Biochemist: This site on a bacterial bacteriocin immunity protein mixes acidic, basic and hydrophobic side chains across helices and loops. How does an antibody Fv cover such a surface and repay the cost of stripping water from its polar groups?

The target sequence is: MTVITKKDEKIAAAAAALGENFSPDEFVEKFKELHPKDWEKIERSFRKHERDTKPGKSHPMPEPSQYIKNALHVWAGKRK

The starting Fv is: VH: QVQLVQSGAEVKKPGASVKVSCKASGYTFTSYEFNWVRQAPRQGLEWMGMIDLNRDTTRYAQKFKDRVTMTRDTSTSTVYMELSSLRSEDTAVYYCARLDYIASTFKLKSYWGQGTLVTVSS VL: DIVMTQTPLSLSVTPGQPASISCRSSESLVSSNGLNDLYWYLHKPGQPPQLLIYLASSRASGVPDRFSGSGSGTDFTLKISRVEAEDVGVYYCMQERHTSQTFGGGTKVEIK

Co-folded model of the target and the binder:
Amino acid sequence: MTVITKKDEKIAAAAAALGENFSPDEFVEKFKELHPKDWEKIERSFRKHERDTKPGKSHPMPEPSQYIKNALHVWAGKRK
Amino acid sequence: QVQLVQSGAEVKKPGASVKVSCKASGYTFTSYEFNWVRQAPRQGLEWMGMIDLNRDTTRYAQKFKDRVTMTRDTSTSTVYMELSSLRSEDTAVYYCARLDYIASTFKLKSYWGQGTLVTVSS
Amino acid sequence: DIVMTQTPLSLSVTPGQPASISCRSSESLVSSNGLNDLYWYLHKPGQPPQLLIYLASSRASGVPDRFSGSGSGTDFTLKISRVEAEDVGVYYCMQERHTSQTFGGGTKVEIK
């Protein structure tokens, strides 16, 4: 399941814009800067899962920043 | 090159507070998440919480949320963890830590402070 | 909070032999994109902890390939293919699914 279209391209663009060592948080901020509409979609999806999940139970949607960090990880693993 | 240097050991009485500092150096410190982890004698690692420097927000483990405050001073690249109403079971080594992606490999690397021993004794 | 259970509590290993450490979570750690929010740390004597494995199976920078992580859902394993003297310490699993993170109880690895 994906919340954003062309996820790999958008992750690659943010990584390229940073260009050097970066923390996961710096990556998230760059992604938000470059792809603000996608960030809004991620936040809406998270809020929906929070509303639809009983208190004290979990759901598959991570917090928005963690969603982006995980997407970076998947993209990094595809690199050769 | 990246270093996290913590303040020195402290001895406290029950009921007091302690404030441990963690100063970051050697790299760009617009980075936003620092975690605090402690280890009591003969115990495992225990996550206490994190501070997000950019958003000036915090998340605390439920166990500590009423007693812990995490703050920052961006001008000195320093984060702080303050634990109040100390008890003997708060005797522990306290660590600050963060994770960074290494650009050449896109793999994470962890950076930890040296640890700060806090002893609480009556 | 998600409870993390590690077994065994300790291991005594002949140098050059393999070691295996299990970690079980009280809830699934699988996120919507198939990743598991499970991490492994090593706390060597006299040093701060260090990250070994992130997202269940990815080796952190500088970690030798004799370390591998596997598992999904609630059951995870850390393997050391050939234990060396420098691998002595306490190994912890940790979950990062929710706003509150939790560590397992640790597994002490010793050379016999």

Structural biologist: Every structure here, and every verdict on binding, comes from computation rather than measurement. H: and L: mark the binder's heavy and light chains, each numbered sequentially; residues without a prefix belong to the target.

Biochemist: Does H:A103L + H:F106A + L:L35I make the binder stick better?

Structural biologist: No, predicted binding is worse, so the start remains the current lead. In CDR-H3, one side chain grows and another loses its aromatic ring, while a CDR-L1 side chain changes its branching. Neither design docks reliably, so contacts cannot explain the loss.

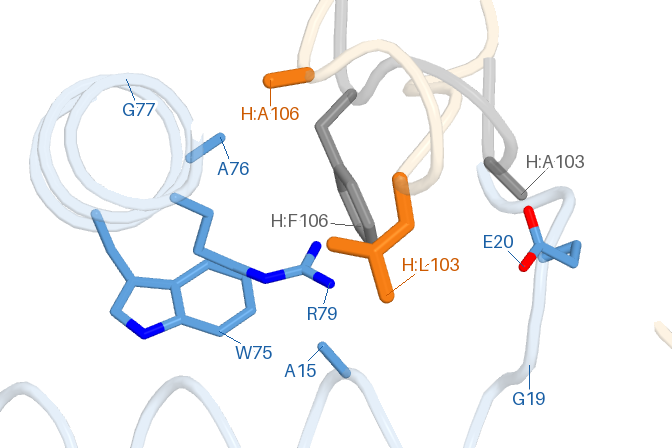
H:A103L + H:F106A near Glu20, Trp75 and Arg79, with old side chains gray, new ones orange and target residues blue. The close-ups each come from a single predicted structure, whose polar contacts are dashed; the text follows the consensus of the predictions, so the two can differ.

Biochemist: Would you keep L:S31A or drop it?

Structural biologist: Either way; computed binding hardly shifts. The replacement removes a hydroxyl from CDR-L1, but there is still no trustworthy placement to interpret. The current lead retains serine.

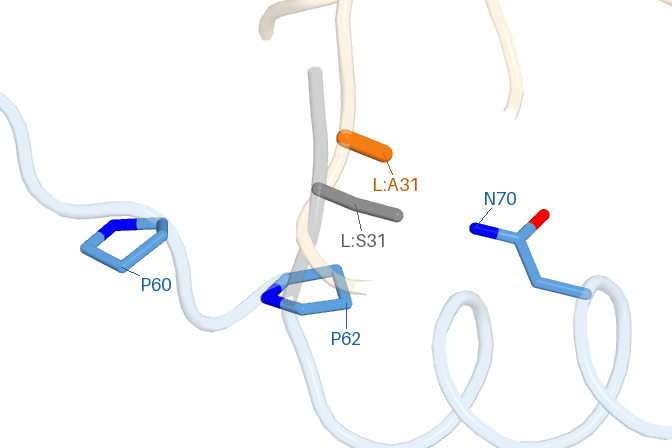
L:S31A with Pro60, Pro62 and Asn70.

Biochemist: Does H:N54S + H:Y101F + H:A103L outperform the current lead?

Structural biologist: Yes, it is predicted to, and all three replacements carry forward. A credible complex now emerges. In CDR-H3, H:Phe101 nestles against Phe22, Leu72, Trp75 and Ala76, while H:Leu103 lies against Gly19, Glu20 and Trp75. Their backbones hydrogen-bond to those of Phe22 and Glu20, respectively. In CDR-H2, H:Ser54 meets Glu29. Nonpolar side chains plausibly suit the hydrophobic patch around Trp75, though no single replacement can take the credit.

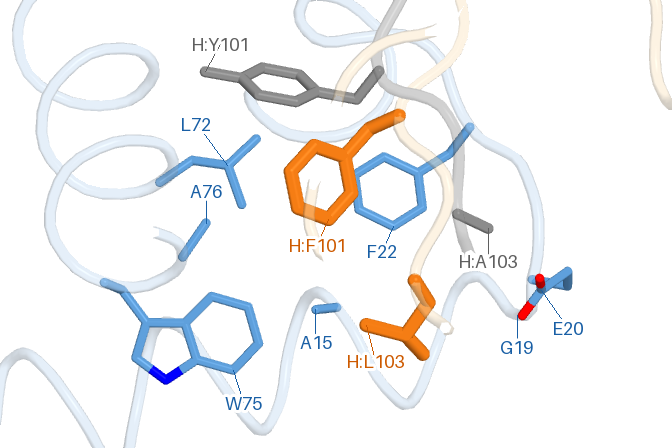
H:Y101F + H:A103L with Glu20, Phe22, Leu72 and Trp75.

Biochemist: Estimate whether H:Y32W + H:R55W + L:L35V improves, impairs or maintains binding.

Structural biologist: It likely impairs it severely, and the model loses any dependable placement. In the current lead, H:Tyr32 rests on Phe22 and Ser23, H:Arg55 forms a salt bridge with Asp25, and L:Leu35 touches Asn70. Losing the charge, adding two bulky rings or shortening the leucine could each contribute.

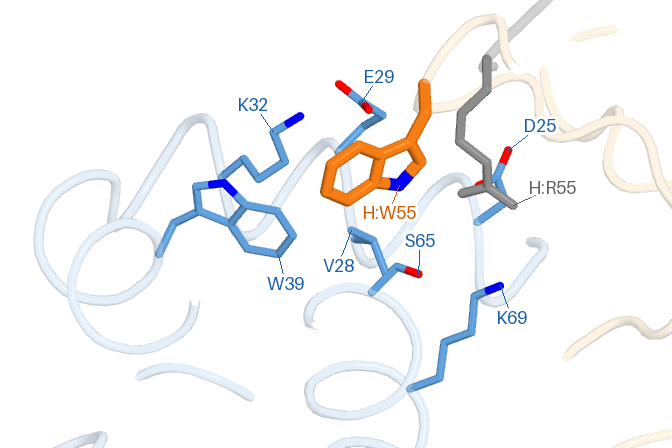
H:R55W with Asp25, Val28 and Glu29.

Biochemist: Does H:E33S tighten binding?

Structural biologist: Yes, predicted binding improves greatly, making this the current lead. H:Glu33 in CDR-H1 presses its negative charge close to that of Asp25. Serine hydrogen-bonds to Asp25 instead, so a repulsion apparently becomes an attraction. Elsewhere, H:Tyr27 gains a hydrogen bond to Asn21.

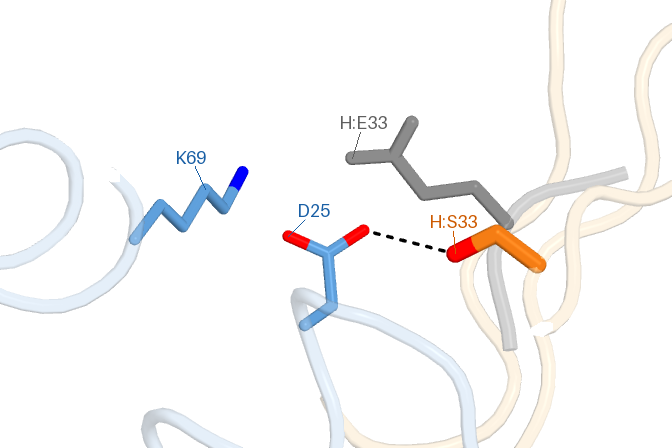
H:E33S with Asp25 and Lys69.

Biochemist: Is L:N33Y one to keep or drop?

Structural biologist: Keep it; modelled binding improves, and it joins the current lead. L:Asn33 in CDR-L1 only grazes Asn70. Tyrosine reaches across Lys7, Tyr67, Asn70, Ala71 and Val74, and hydrogen-bonds to Tyr67. Its broad ring probably helps by covering helical surface that the small amide leaves open.

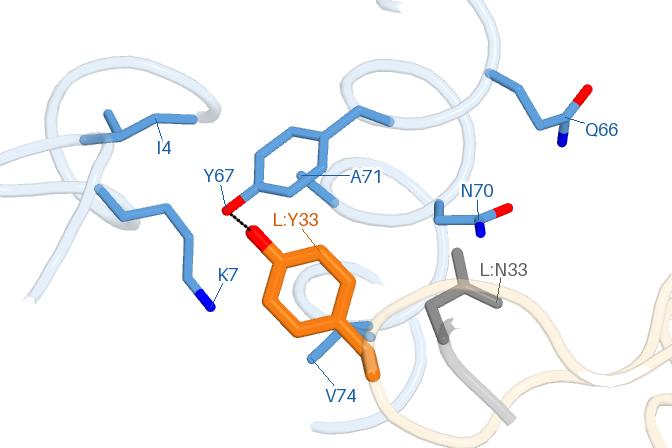
L:N33Y with Lys7, Tyr67, Asn70 and Val74.

Biochemist: Does L:L35Y beat the current lead?

Structural biologist: No, it is predicted to underperform. L:Leu35 touches Asn70 and Val74, whereas tyrosine trades Val74 for His73. Although L:Tyr33 picks up Pro62, H:Arg55 loses a salt bridge with Glu29, and H:Leu108 leaves Pro24 and His73. The larger ring seems to disturb the fit well beyond its own loop.

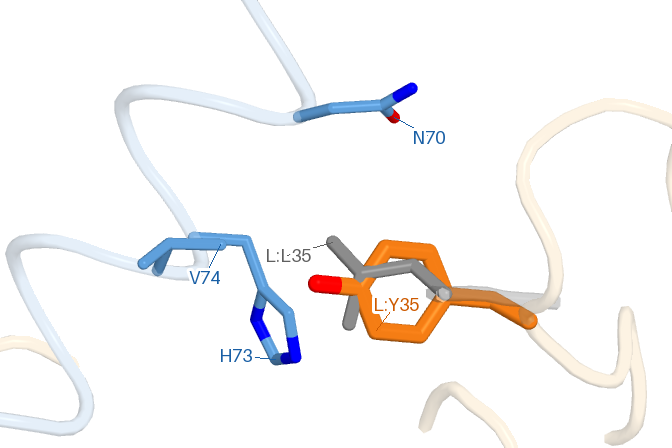
L:L35Y with Asn70, His73 and Val74.

Biochemist: What is your estimate for H:F101I?

Structural biologist: It is expected to impair binding severely. H:Phe101 now sits among Phe22, Leu72, His73 and Ala76, its backbone bonded to Phe22. With isoleucine, no convincing complex forms. A shorter side chain that branches beside the backbone may be a poor substitute for a flat ring here.

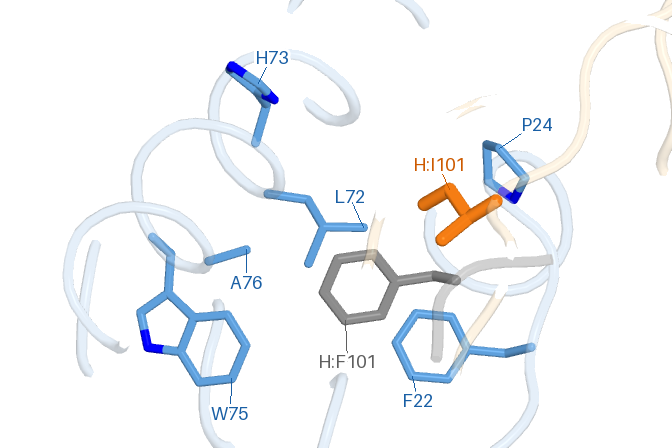
H:F101I with Phe22, Leu72, His73 and Ala76.

Biochemist: Does L:Y54K give a better grip?

Structural biologist: No, computed binding is far worse. The framework residue L:Tyr54 leans on His73. Lysine keeps that contact and adds a hydrogen bond, and L:Leu35 also reaches His73. However, H:Leu103 loses Gly19, and H:Leu108 loses Pro24 and His73. The new bond may not repay the lost packing and the cost of partly burying a charge.

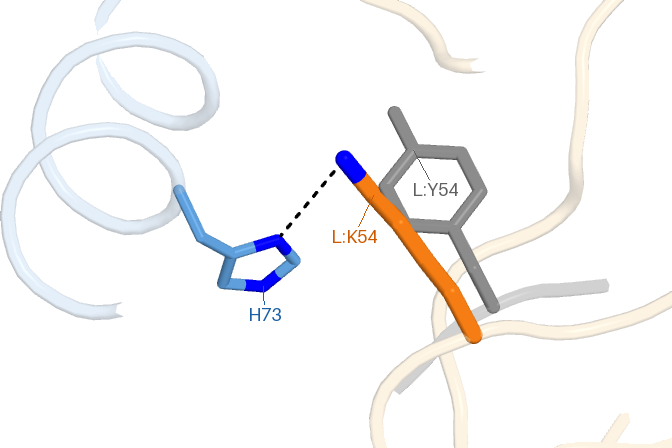
L:Y54K with His73.

Biochemist: Would you keep or drop H:Y27A + H:S54R + H:F101L?

Structural biologist: Drop it; predicted binding suffers badly. H:Ala27 gives up tyrosine's contact with Asn21. H:Arg54 lies against Glu29, where serine only brushes Asp25, Glu26 and Glu29. H:Leu101 keeps the backbone bond but misses His73. Elsewhere, new hydrogen bonds reach Glu26 and Gln66, while H:Ser31 loses its bond to Ser23. This design alone cannot apportion the blame.

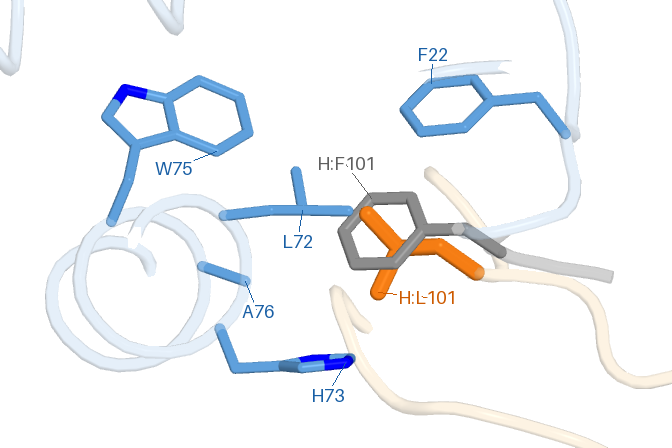
H:F101L with Phe22, Leu72 and His73.

Biochemist: Does L:Y33H outperform the current lead?

Structural biologist: No, they perform alike in the predictions, and tyrosine stays. Histidine still covers Tyr67, Asn70, Ala71 and Val74, with a hydrogen bond to Lys7 in place of the one to Tyr67. That suggests either polar ring can serve this surface.

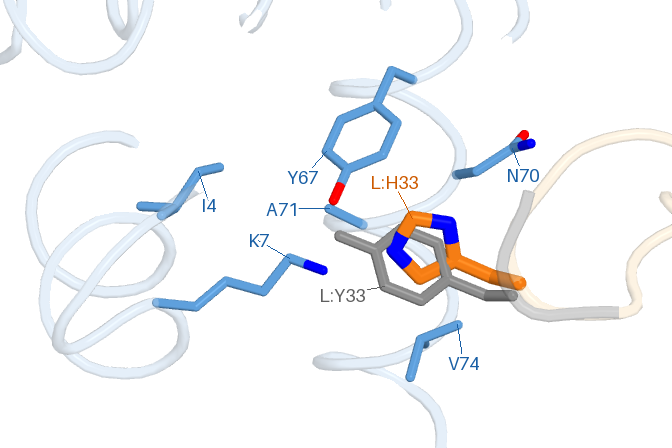
L:Y33H with Lys7, Tyr67, Asn70 and Val74.

Biochemist: Would H:F101L alone improve, impair or maintain binding?

Structural biologist: The prediction is a large impairment. Leucine retains Phe22, Leu72, Ala76 and the backbone bond, but again loses His73. H:Ser31 loses its bond to Ser23, H:Tyr32 leaves Phe22 and Ser23, and like charges approach: H:Asp52 nears Glu29, and H:Arg55 nears Lys32. Hydrophobicity alone seems insufficient; phenylalanine's shape may also position the neighbouring loops.

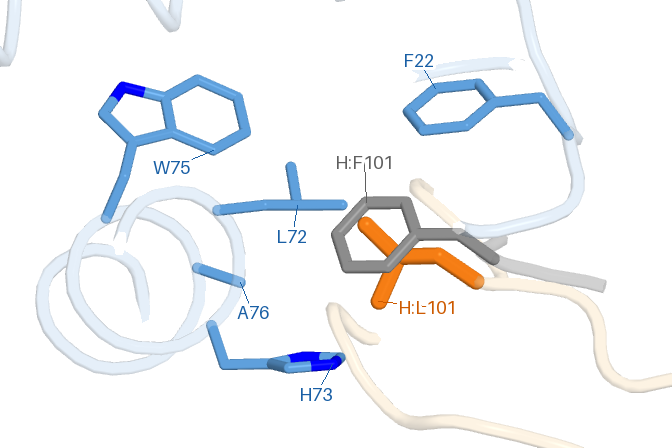
H:F101L with Phe22, His73 and Ala76.

Biochemist: Does H:S54N + H:L103A + L:N33Y reversed to asparagine, that is, H:S54N + H:L103A + L:Y33N, stick better?

Structural biologist: No, restoring these starting residues makes modelled binding far worse. L:Asn33 keeps only Asn70 from tyrosine's broad footprint. H:Ala103 loses Gly19 and Trp75, and its backbone bond moves from Glu20 to Asn21, while H:Ser104 loses its bonds to Glu20. H:Asn54, like serine, makes little contact. The light-chain reversal probably contributes, given that position's earlier result, but the other shares are unresolved.

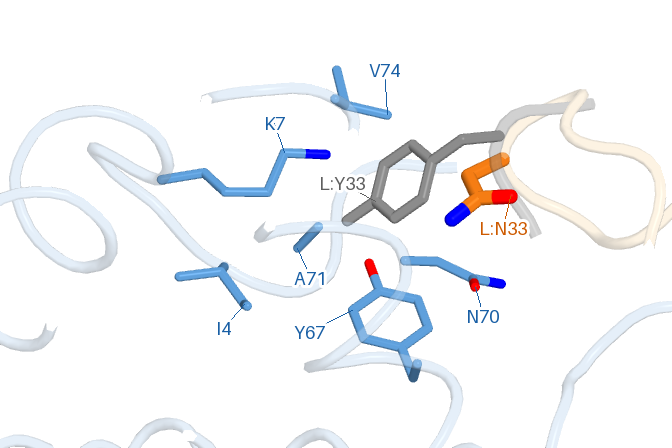
L:Y33N with Tyr67, Asn70 and Val74.

Biochemist: Keep or drop H:S33Y + H:F101W + H:I102V?

Structural biologist: Drop it; computed binding falls steeply, and the placement becomes uncertain. In the current lead, H:Ser33 bonds to Asp25, H:Phe101 fits between Phe22 and the helix bearing Leu72, and H:Ile102 skims Glu20 and Asn21. The larger rings might crowd their sites, but there are no reliable new contacts to confirm that.

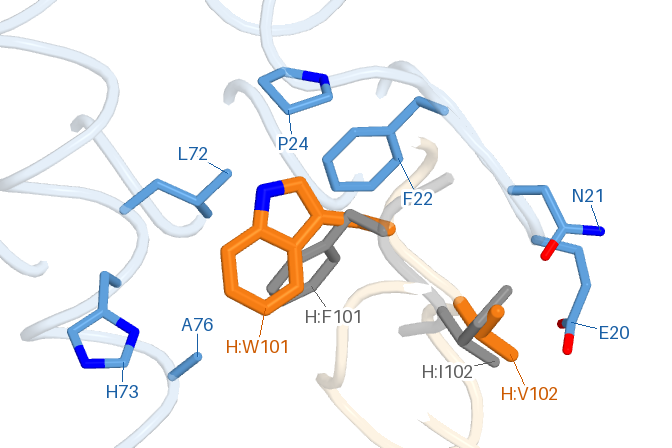
H:F101W + H:I102V with Glu20, Asn21, Phe22 and Leu72.

Biochemist: Does H:S54E outdo the current lead?

Structural biologist: No, it is predicted to underperform. Serine sits lightly at the edge of Asp25, Glu26 and Glu29. Glutamate brings a negative charge close to Glu29, making repulsion a reasonable explanation. H:Leu103 also loses Gly19, and separating H:Arg55 from the similarly charged Lys69 apparently fails to compensate.

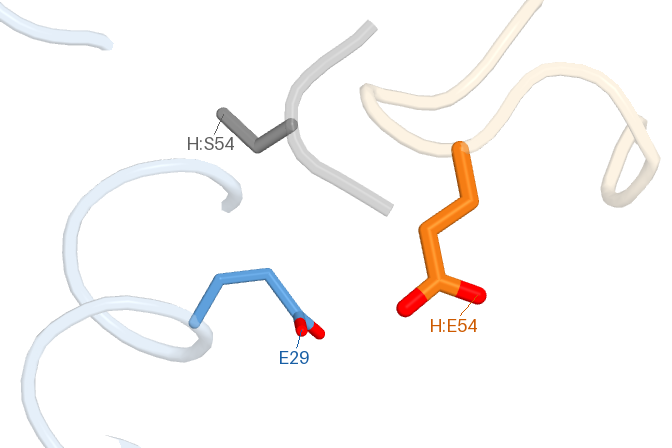
H:S54E with Glu29, the old binder superimposed on the new pose.

Biochemist: Which design comes out best overall?

Structural biologist: The one carrying H:E33S + H:N54S + H:Y101F + H:A103L + L:N33Y. It is predicted to bind far better than the start, with moderate confidence in its interface.

Its sequence is: VH: QVQLVQSGAEVKKPGASVKVSCKASGYTFTSYSFNWVRQAPRQGLEWMGMIDLSRDTTRYAQKFKDRVTMTRDTSTSTVYMELSSLRSEDTAVYYCARLDFILSTFKLKSYWGQGTLVTVSS VL: DIVMTQTPLSLSVTPGQPASISCRSSESLVSSYGLNDLYWYLHKPGQPPQLLIYLASSRASGVPDRFSGSGSGTDFTLKISRVEAEDVGVYYCMQERHTSQTFGGGTKVEIK

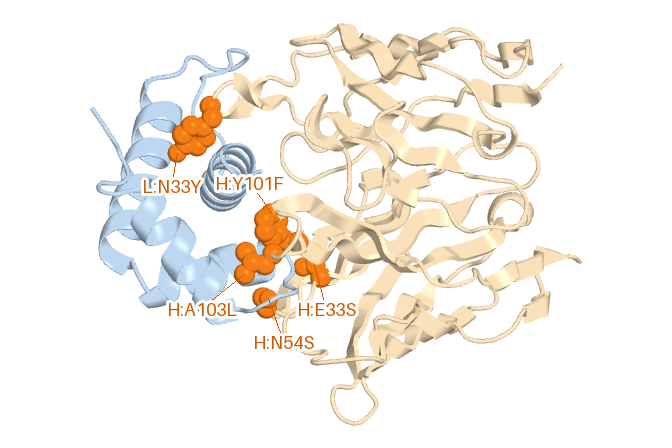
The whole final complex, with the target pale blue, the binder pale orange and side chains that differ from the start as orange spheres.

Biochemist: What does this target want from a binder?

Structural biologist: The predictions favor phenylalanine at H:101 against Phe22, Leu72, His73 and Ala76. Beside it, H:Leu103 reaches Trp75, though its benefit is never isolated, and both residues bond to the target's backbone. They also favor a polar ring, tyrosine or histidine, at L:33 over Tyr67 through Val74, supported by L:Leu35 and by L:Tyr54 on His73. At the acidic patch, they favor a small, neutral hydrogen-bond donor at H:33, with H:Arg55 bridging Asp25 and Glu29.

They disfavor glutamate at H:33 or H:54, leucine or isoleucine at H:101, tyrosine at L:35 and lysine at L:54. An extra local contact is expected to be a poor bargain when packing elsewhere is lost.